Mutating a nanobody against a cupredoxin domain

The target was a cupredoxin domain-containing protein from Caldilineaceae.

Target sequence: MMRALWCVAALALLLTGCSDSPGALTVAMKDMHFRQGEVHVRAGQQVTLRVVNEDGYAHAFDIDAFAIHRPLVAHETAEIIFTPEAAGQYTFYCGSPGHVAAGMTGLLIVEE

Starting nanobody sequence: EVQLVESGGGLVQAGGSLRLSCVASGITISTNPMAWYRQPPGNERDWVATIPKDRTFYADSVKGRFTVSRDNAKNTLYLQMNSLEPEDTATYYCWDERNEIWGQGTLVTVSS

Predicted complex (target, then binder):
Amino acid sequence: MMRALWCVAALALLLTGCSDSPGALTVAMKDMHFRQGEVHVRAGQQVTLRVVNEDGYAHAFDIDAFAIHRPLVAHETAEIIFTPEAAGQYTFYCGSPGHVAAGMTGLLIVEE
Amino acid sequence: EVQLVESGGGLVQAGGSLRLSCVASGITISTNPMAWYRQPPGNERDWVATIPKDRTFYADSVKGRFTVSRDNAKNTLYLQMNSLEPEDTATYYCWDERNEIWGQGTLVTVSS
Repeated sequence: MMRALWCVAALALLLTGCSDSPGALTVAMKDMHFRQGEVHVRAGQQVTLRVVNEDGYAHAFDIDAFAIHRPLVAHETAEIIFTPEAAGQYTFYCGSPGHVAAGMTGLLIVEE
Repeated sequence: EVQLVESGGGLVQAGGSLRLSCVASGITISTNPMAWYRQPPGNERDWVATIPKDRTFYADSVKGRFTVSRDNAKNTLYLQMNSLEPEDTATYYCWDERNEIWGQGTLVTVSS
């Protein structure tokens, strides 16, 4: 009887040495475009973005609302981790000069 | 040897026009993202226009007055500048964004 609690404690082992599997969302940049025009996430949940520069020249990934300003060299992949608290629509863009004018913008849609 | 060489700068009266050329050698620019920048006296280099492929994009200060184009047969980038203002006075630079190569610049002086 006293060992039954210990078996439950061994069950606690599964607290799951497996990492929380963050739902990595990919945002790819190619030919002066974000391949994903909209990215949907939930308020209060940690977001992992995998940002991929598929071009042979530099880009950036920027969201002013979350103070995200990440330069990417040619062919770089970066991970960006943040937790959006407020629901809403937030612009992301490439801050390299002239790239917004070329259409390098998208929307982060934070749902409740 | 890889070079971008600007020409066509000079002194022009306000309201006048100039056409700048940027001749590329050692590289083919037909599919490269190309841009014009300018550096006003005593200031930072500012973006003017971009032609990433076939579409063209402009800084607000030059929209409707300047036109960027390229001639693939001549491996040449152009900047047609119309309705010039004294505030357009600067050294103008050609930029190959893929190869990260600047030209040496051509001076444009717009007199009032």

All structures and outcomes here were computed, and none was confirmed by experiment.

The first step, F57Y in the binder's CDR2, was predicted to be harmless but brought no gain. The phenylalanine had rested against target residues A101 and A102, both in a helix. Tyrosine kept A102 and gave up A101, reaching instead to target M32 and forming a hydrogen bond with the backbone of target D31. The gains and the loss appeared to cancel, and the parent sequence, the best design so far, stayed as it was.

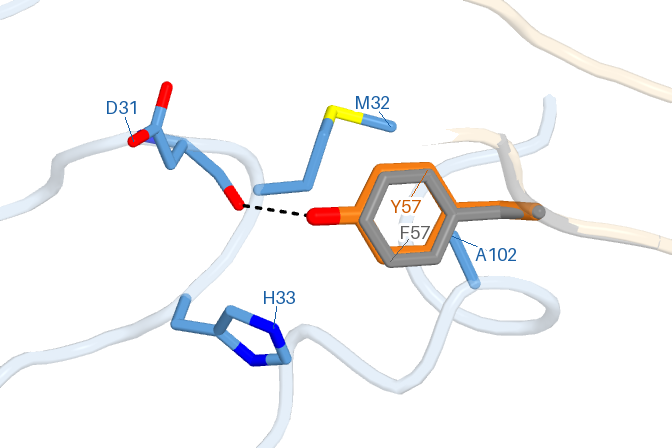
F57Y near target D31, M32, H33 and A102, with the old binder laid onto the new pose, the old side chain gray, the new one orange and target residues blue. These views use one predicted model apiece and draw its polar contacts as dashes; a bond that most other predictions lack is treated as absent in the text.

Next, P52A in CDR2 made the binder far more likely to bind, by the model. Proline had lain against target M32, which the smaller alanine only grazed. The gains came from its neighbours: binder K53 formed a salt bridge with target D31, and binder R55 formed hydrogen bonds with target H33 and the backbone of target A102. Removing the rigid proline ring may have let the loop bring these basic side chains to their partners. P52A was carried forward.

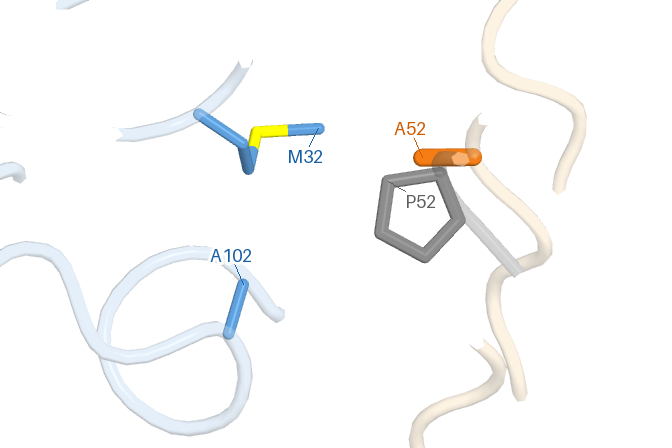
P52A with target M32 and A102.

E100K, in CDR3, was predicted to be very harmful. Neither glutamate nor lysine did more than brush target A58, yet contacts disappeared elsewhere. Binder P33 lost a contact it had with target M32 in the parent sequence, binder R55 lost its bond to the target A102 backbone, and binder F57 left target A101. The charge reversal may have shifted the whole binder, though the local contacts did not show how. E100 was retained.

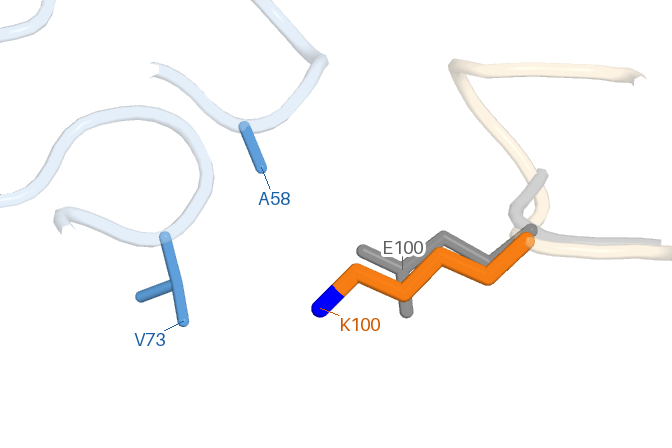
E100K with target A58 and V73.

F57Y was then tried on the parent sequence containing A52, and the model judged it less likely to bind. Tyrosine again held target A102 and lost A101, but this time it made no compensating hydrogen bond. Binder K53 settled against target D31, while binder R55 lost its bond to the target A102 backbone. The mutation was dropped. Its differing results showed that the effect of a substitution could depend on the rest of the loop.

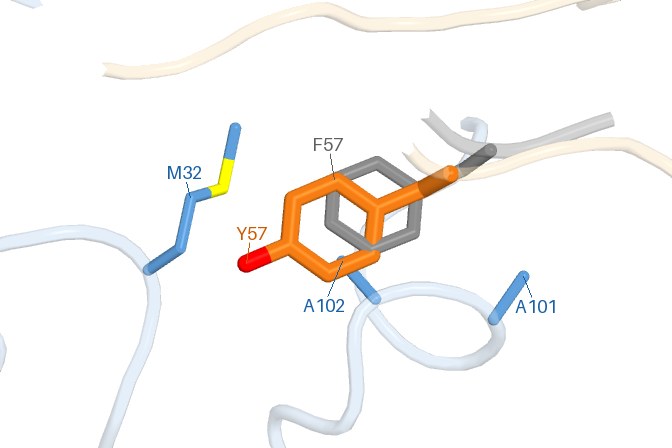
F57Y with target M32, A101 and A102.

With E100W in CDR3, predicted binding became far less likely. Glutamate had been only at the fringe of target A58, but the tryptophan variant could not be placed reliably on the target at all. Both lysine and tryptophan removed a negative charge and added bulk, so either property might have mattered. The sparse contacts at this position did not explain its sensitivity, and the parent sequence was kept.

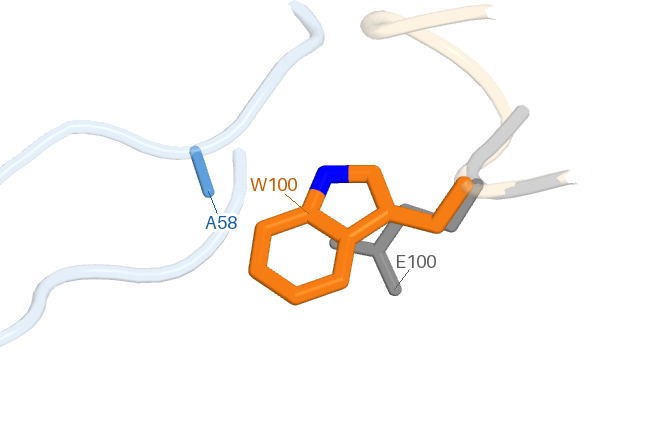
E100W beside target A58, with the variant laid onto the earlier design's pose.

The CDR2 mutation R55W was predicted to do great harm. Arginine had bonded to target H33 and the backbone of target A102, and with tryptophan no dependable complex emerged. A rigid indole ring probably could not reproduce the reach of arginine or the hydrogen bonding of its guanidinium group. R55 stayed.

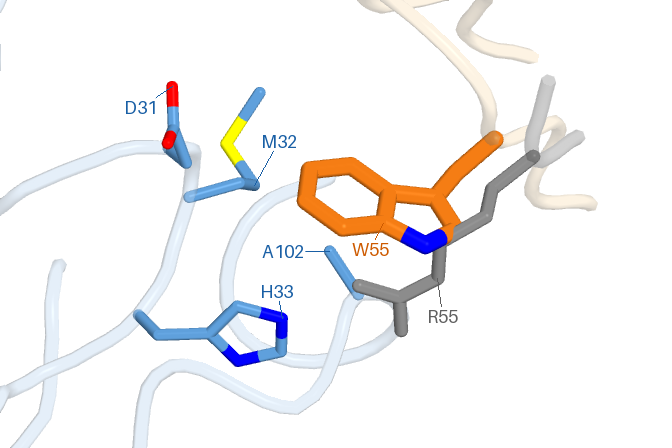
R55W with target D31, M32, H33 and A102.

F57Q left the binder much less likely to bind, by the model. The phenylalanine had covered target A101 and A102, whereas the glutamine variant had no trustworthy position on the target. Alanine side chains offer only methyl groups, so a polar amide was plausibly a poor partner for this patch. The mutation was discarded.

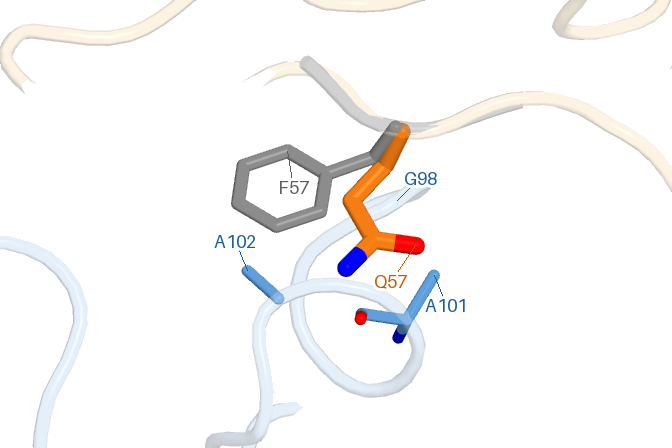
F57Q near target G98, A101 and A102, with the variant laid onto the earlier design's pose.

At the same position, F57A was predicted to be helpful. Alanine still met target A101 and A102, so those contacts did not require an aromatic ring. Binder T50 gained contact with target M32, and binder R55 came to lie against target A102. In exchange, binder P33 left target M32 and R55 lost its hydrogen bond to target H33. A small nonpolar side chain may have let CDR2 sit more snugly against the helix. F57A joined P52A in the parent sequence.

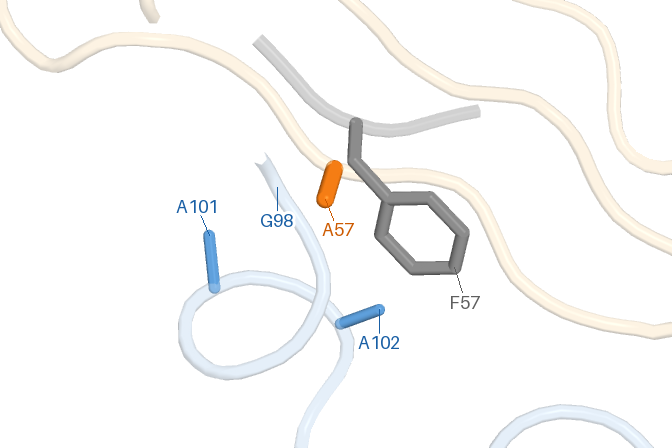
F57A with target G98, A101 and A102.

T28N, in CDR1, made no real difference to the prediction. Neither threonine nor asparagine had a lasting contact with the target, consistent with a polar residue outside the interface. Binder R55 regained its hydrogen bond to target H33 without evident benefit, and the mutation was not carried forward.

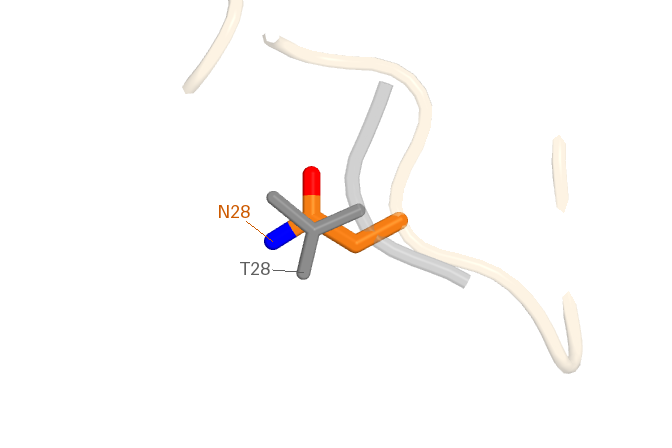
T28N, with no target residue close enough to be drawn.

The model rated E97M, in CDR3, far less likely to bind. Glutamate had leaned on target Y57 and formed a hydrogen bond with target H99, but the methionine variant yielded no reliable binding arrangement. Methionine is of roughly similar length and lacks the carboxylate, which suggested that the polar link to the histidine mattered more than filling the space. E97 was retained.

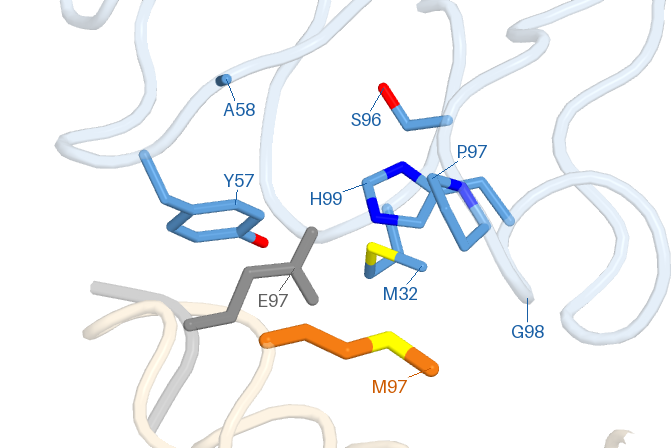
E97M with target residues including Y57, S96, P97, G98 and H99.

P33L, in CDR1, was predicted to be strongly harmful. Proline had sat against target Y57, and leucine kept that contact while extending to target M32 and H99. However, binder T50 and A52 both lost M32, and binder R55 no longer lay against target A102. The larger side chain seemed to have made its own contacts at the expense of CDR2, a reminder to judge a mutation across the whole interface. It was dropped.

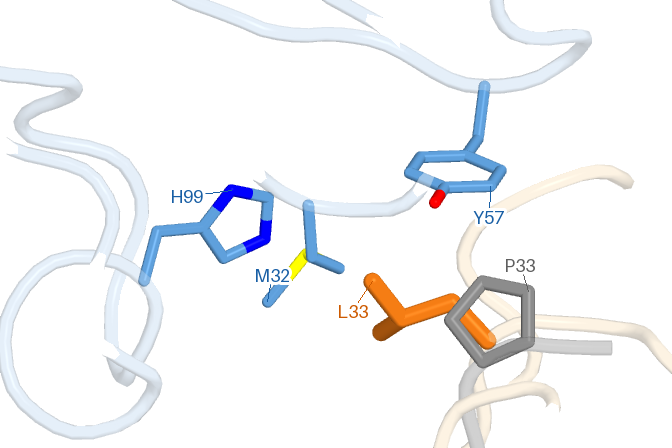
P33L with target M32, Y57 and H99.

A57V in CDR2 lowered the modelled likelihood of binding. Valine touched target A101 and A102 as alanine had. Binder P33 regained target M32, and binder R55 formed hydrogen bonds with target H33 and the target D31 backbone, but binder T50 lost M32. The branched side chain may have disturbed the close fit that alanine allowed, although the contacts alone did not account for the decline. A57 remained.

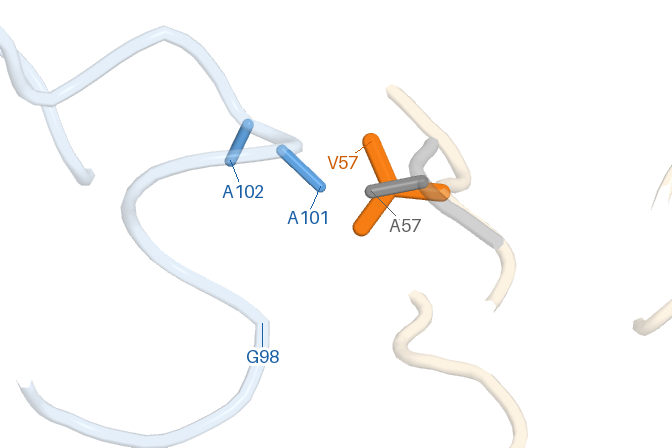
A57V with target G98, A101 and A102.

The CDR3 mutation R98H was predicted to be neutral. Arginine had only skimmed target G56 and Y57. Histidine fitted against G56 and formed a hydrogen bond with its backbone, and binder R55 recovered its bond to target H33. As in the T28N step, added hydrogen bonding did not translate into a better prediction, and the parent sequence was unchanged.

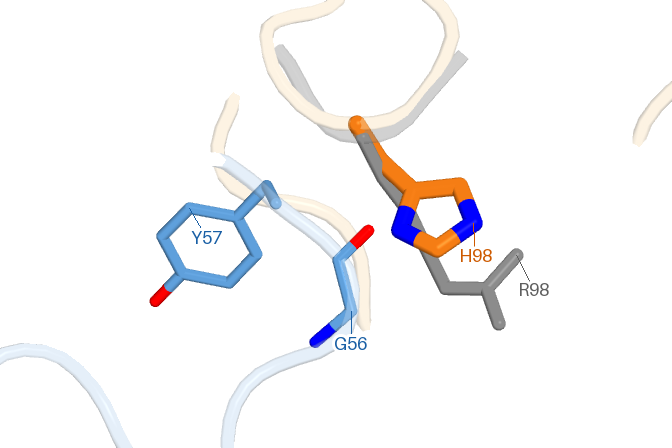
R98H with target G56 and Y57.

P33I made binding far less likely, by the model. Where proline had nestled against target Y57, the isoleucine variant could not be positioned with any certainty. Isoleucine, like leucine, is hydrophobic, so nonpolar character was apparently not enough at this CDR1 site. The parent sequence kept its proline.

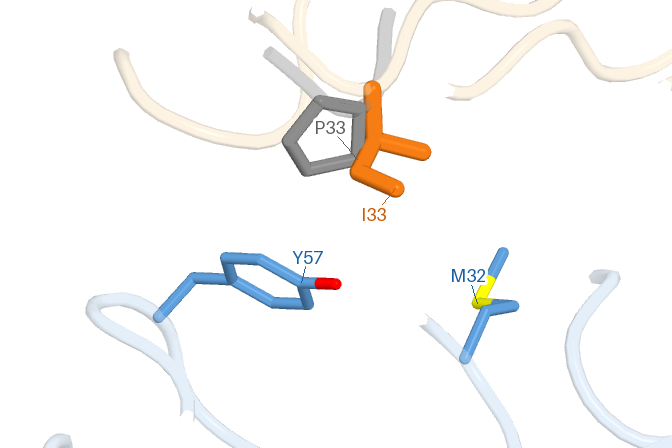
P33I with target M32 and Y57.

R55W was repeated on the parent sequence containing A57 and was again predicted to be very harmful. Here arginine had lain along target H33 and A102 and bonded to the A102 backbone. Tryptophan once more left the complex unresolved and was rejected. The preference for arginine thus held even without its hydrogen bond to target H33.

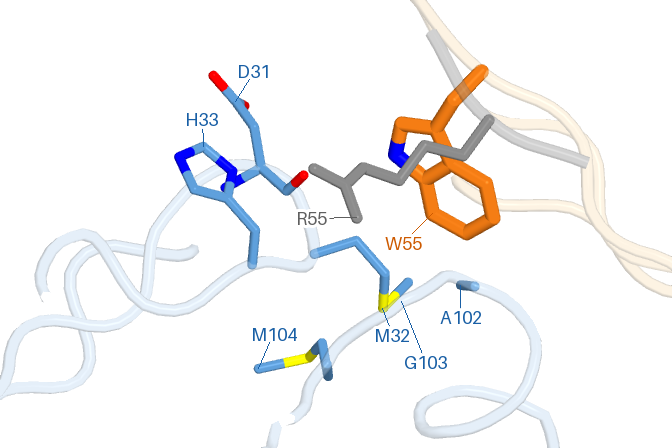
R55W with target D31, M32, H33, A102, G103 and M104.

For P33H in CDR1, the model indicated severe harm. The histidine variant had no credible placement, so nothing could be seen to replace the contact between proline and target Y57. With leucine, isoleucine and histidine all faring badly, the site probably depended on the compact shape of proline, its restraint of the backbone, or both. P33 was kept.

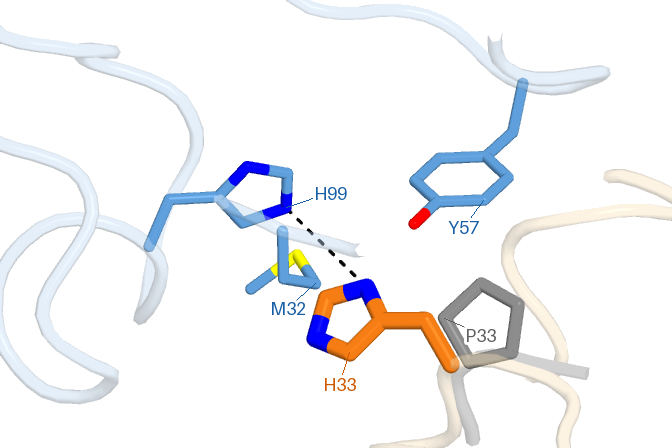
P33H with target M32, Y57 and H99.

R55S in CDR2 was computed to be much less likely to bind. Serine came only faintly into contact with target M32 and A102, and it replaced neither the packing of arginine against target H33 and A102 nor its bond to the A102 backbone. Binder T50 also lost target M32. Since a small polar residue and a large aromatic one both did poorly, the position seemed to need a long, flexible hydrogen bond donor, and perhaps a positive charge. The mutation was discarded.

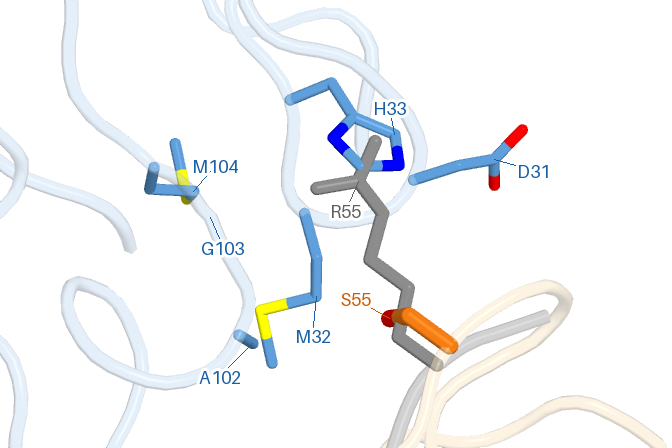
R55S with target D31, M32, H33, A102, G103 and M104.

The best design overall carried P52A and F57A, both in CDR2. By the model it was far more likely to bind than the starting nanobody, and its interface was predicted with confidence.

Final nanobody sequence: EVQLVESGGGLVQAGGSLRLSCVASGITISTNPMAWYRQPPGNERDWVATIAKDRTAYADSVKGRFTVSRDNAKNTLYLQMNSLEPEDTATYYCWDERNEIWGQGTLVTVSS

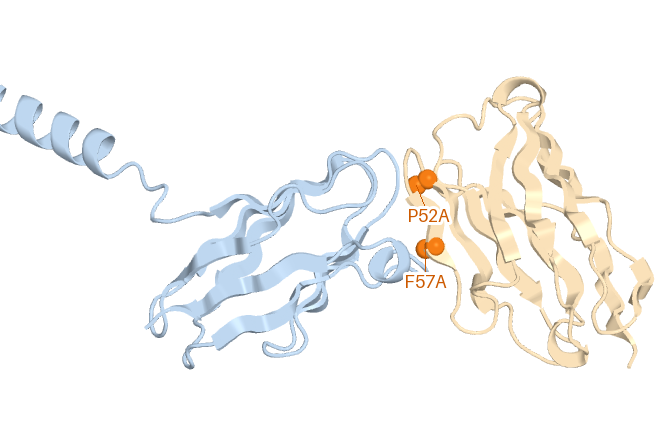
The whole final complex, with the target pale blue, the binder pale orange and the side chains changed by P52A and F57A as orange spheres.

Against this target, the predictions favored a CDR2 that combined small nonpolar residues with long basic ones. Alanine suited binder position 52, beside target M32, and position 57, facing target A101 and A102. Arginine was preferred at binder position 55, where it reached target H33 and the A102 backbone. Outside CDR2, the predictions favored proline at binder position 33 against target Y57, and glutamate at position 97 bonded to target H99. Binder K53 paired with target D31, binder T50 met target M32, and the binder's framework residue W47 covered target P97, G98 and A101, though no mutation tested those positions.

The predictions disfavored larger or polar replacements for binder A57, bulkier residues in place of P33, tryptophan or serine in place of R55, and methionine in place of E97. They also disfavored lysine or tryptophan at binder position 100, despite its marginal contact with the target. Extra hydrogen bonds or hydrophobic contacts did not by themselves improve a prediction, and the only gains came from making room in CDR2 while keeping its basic side chains.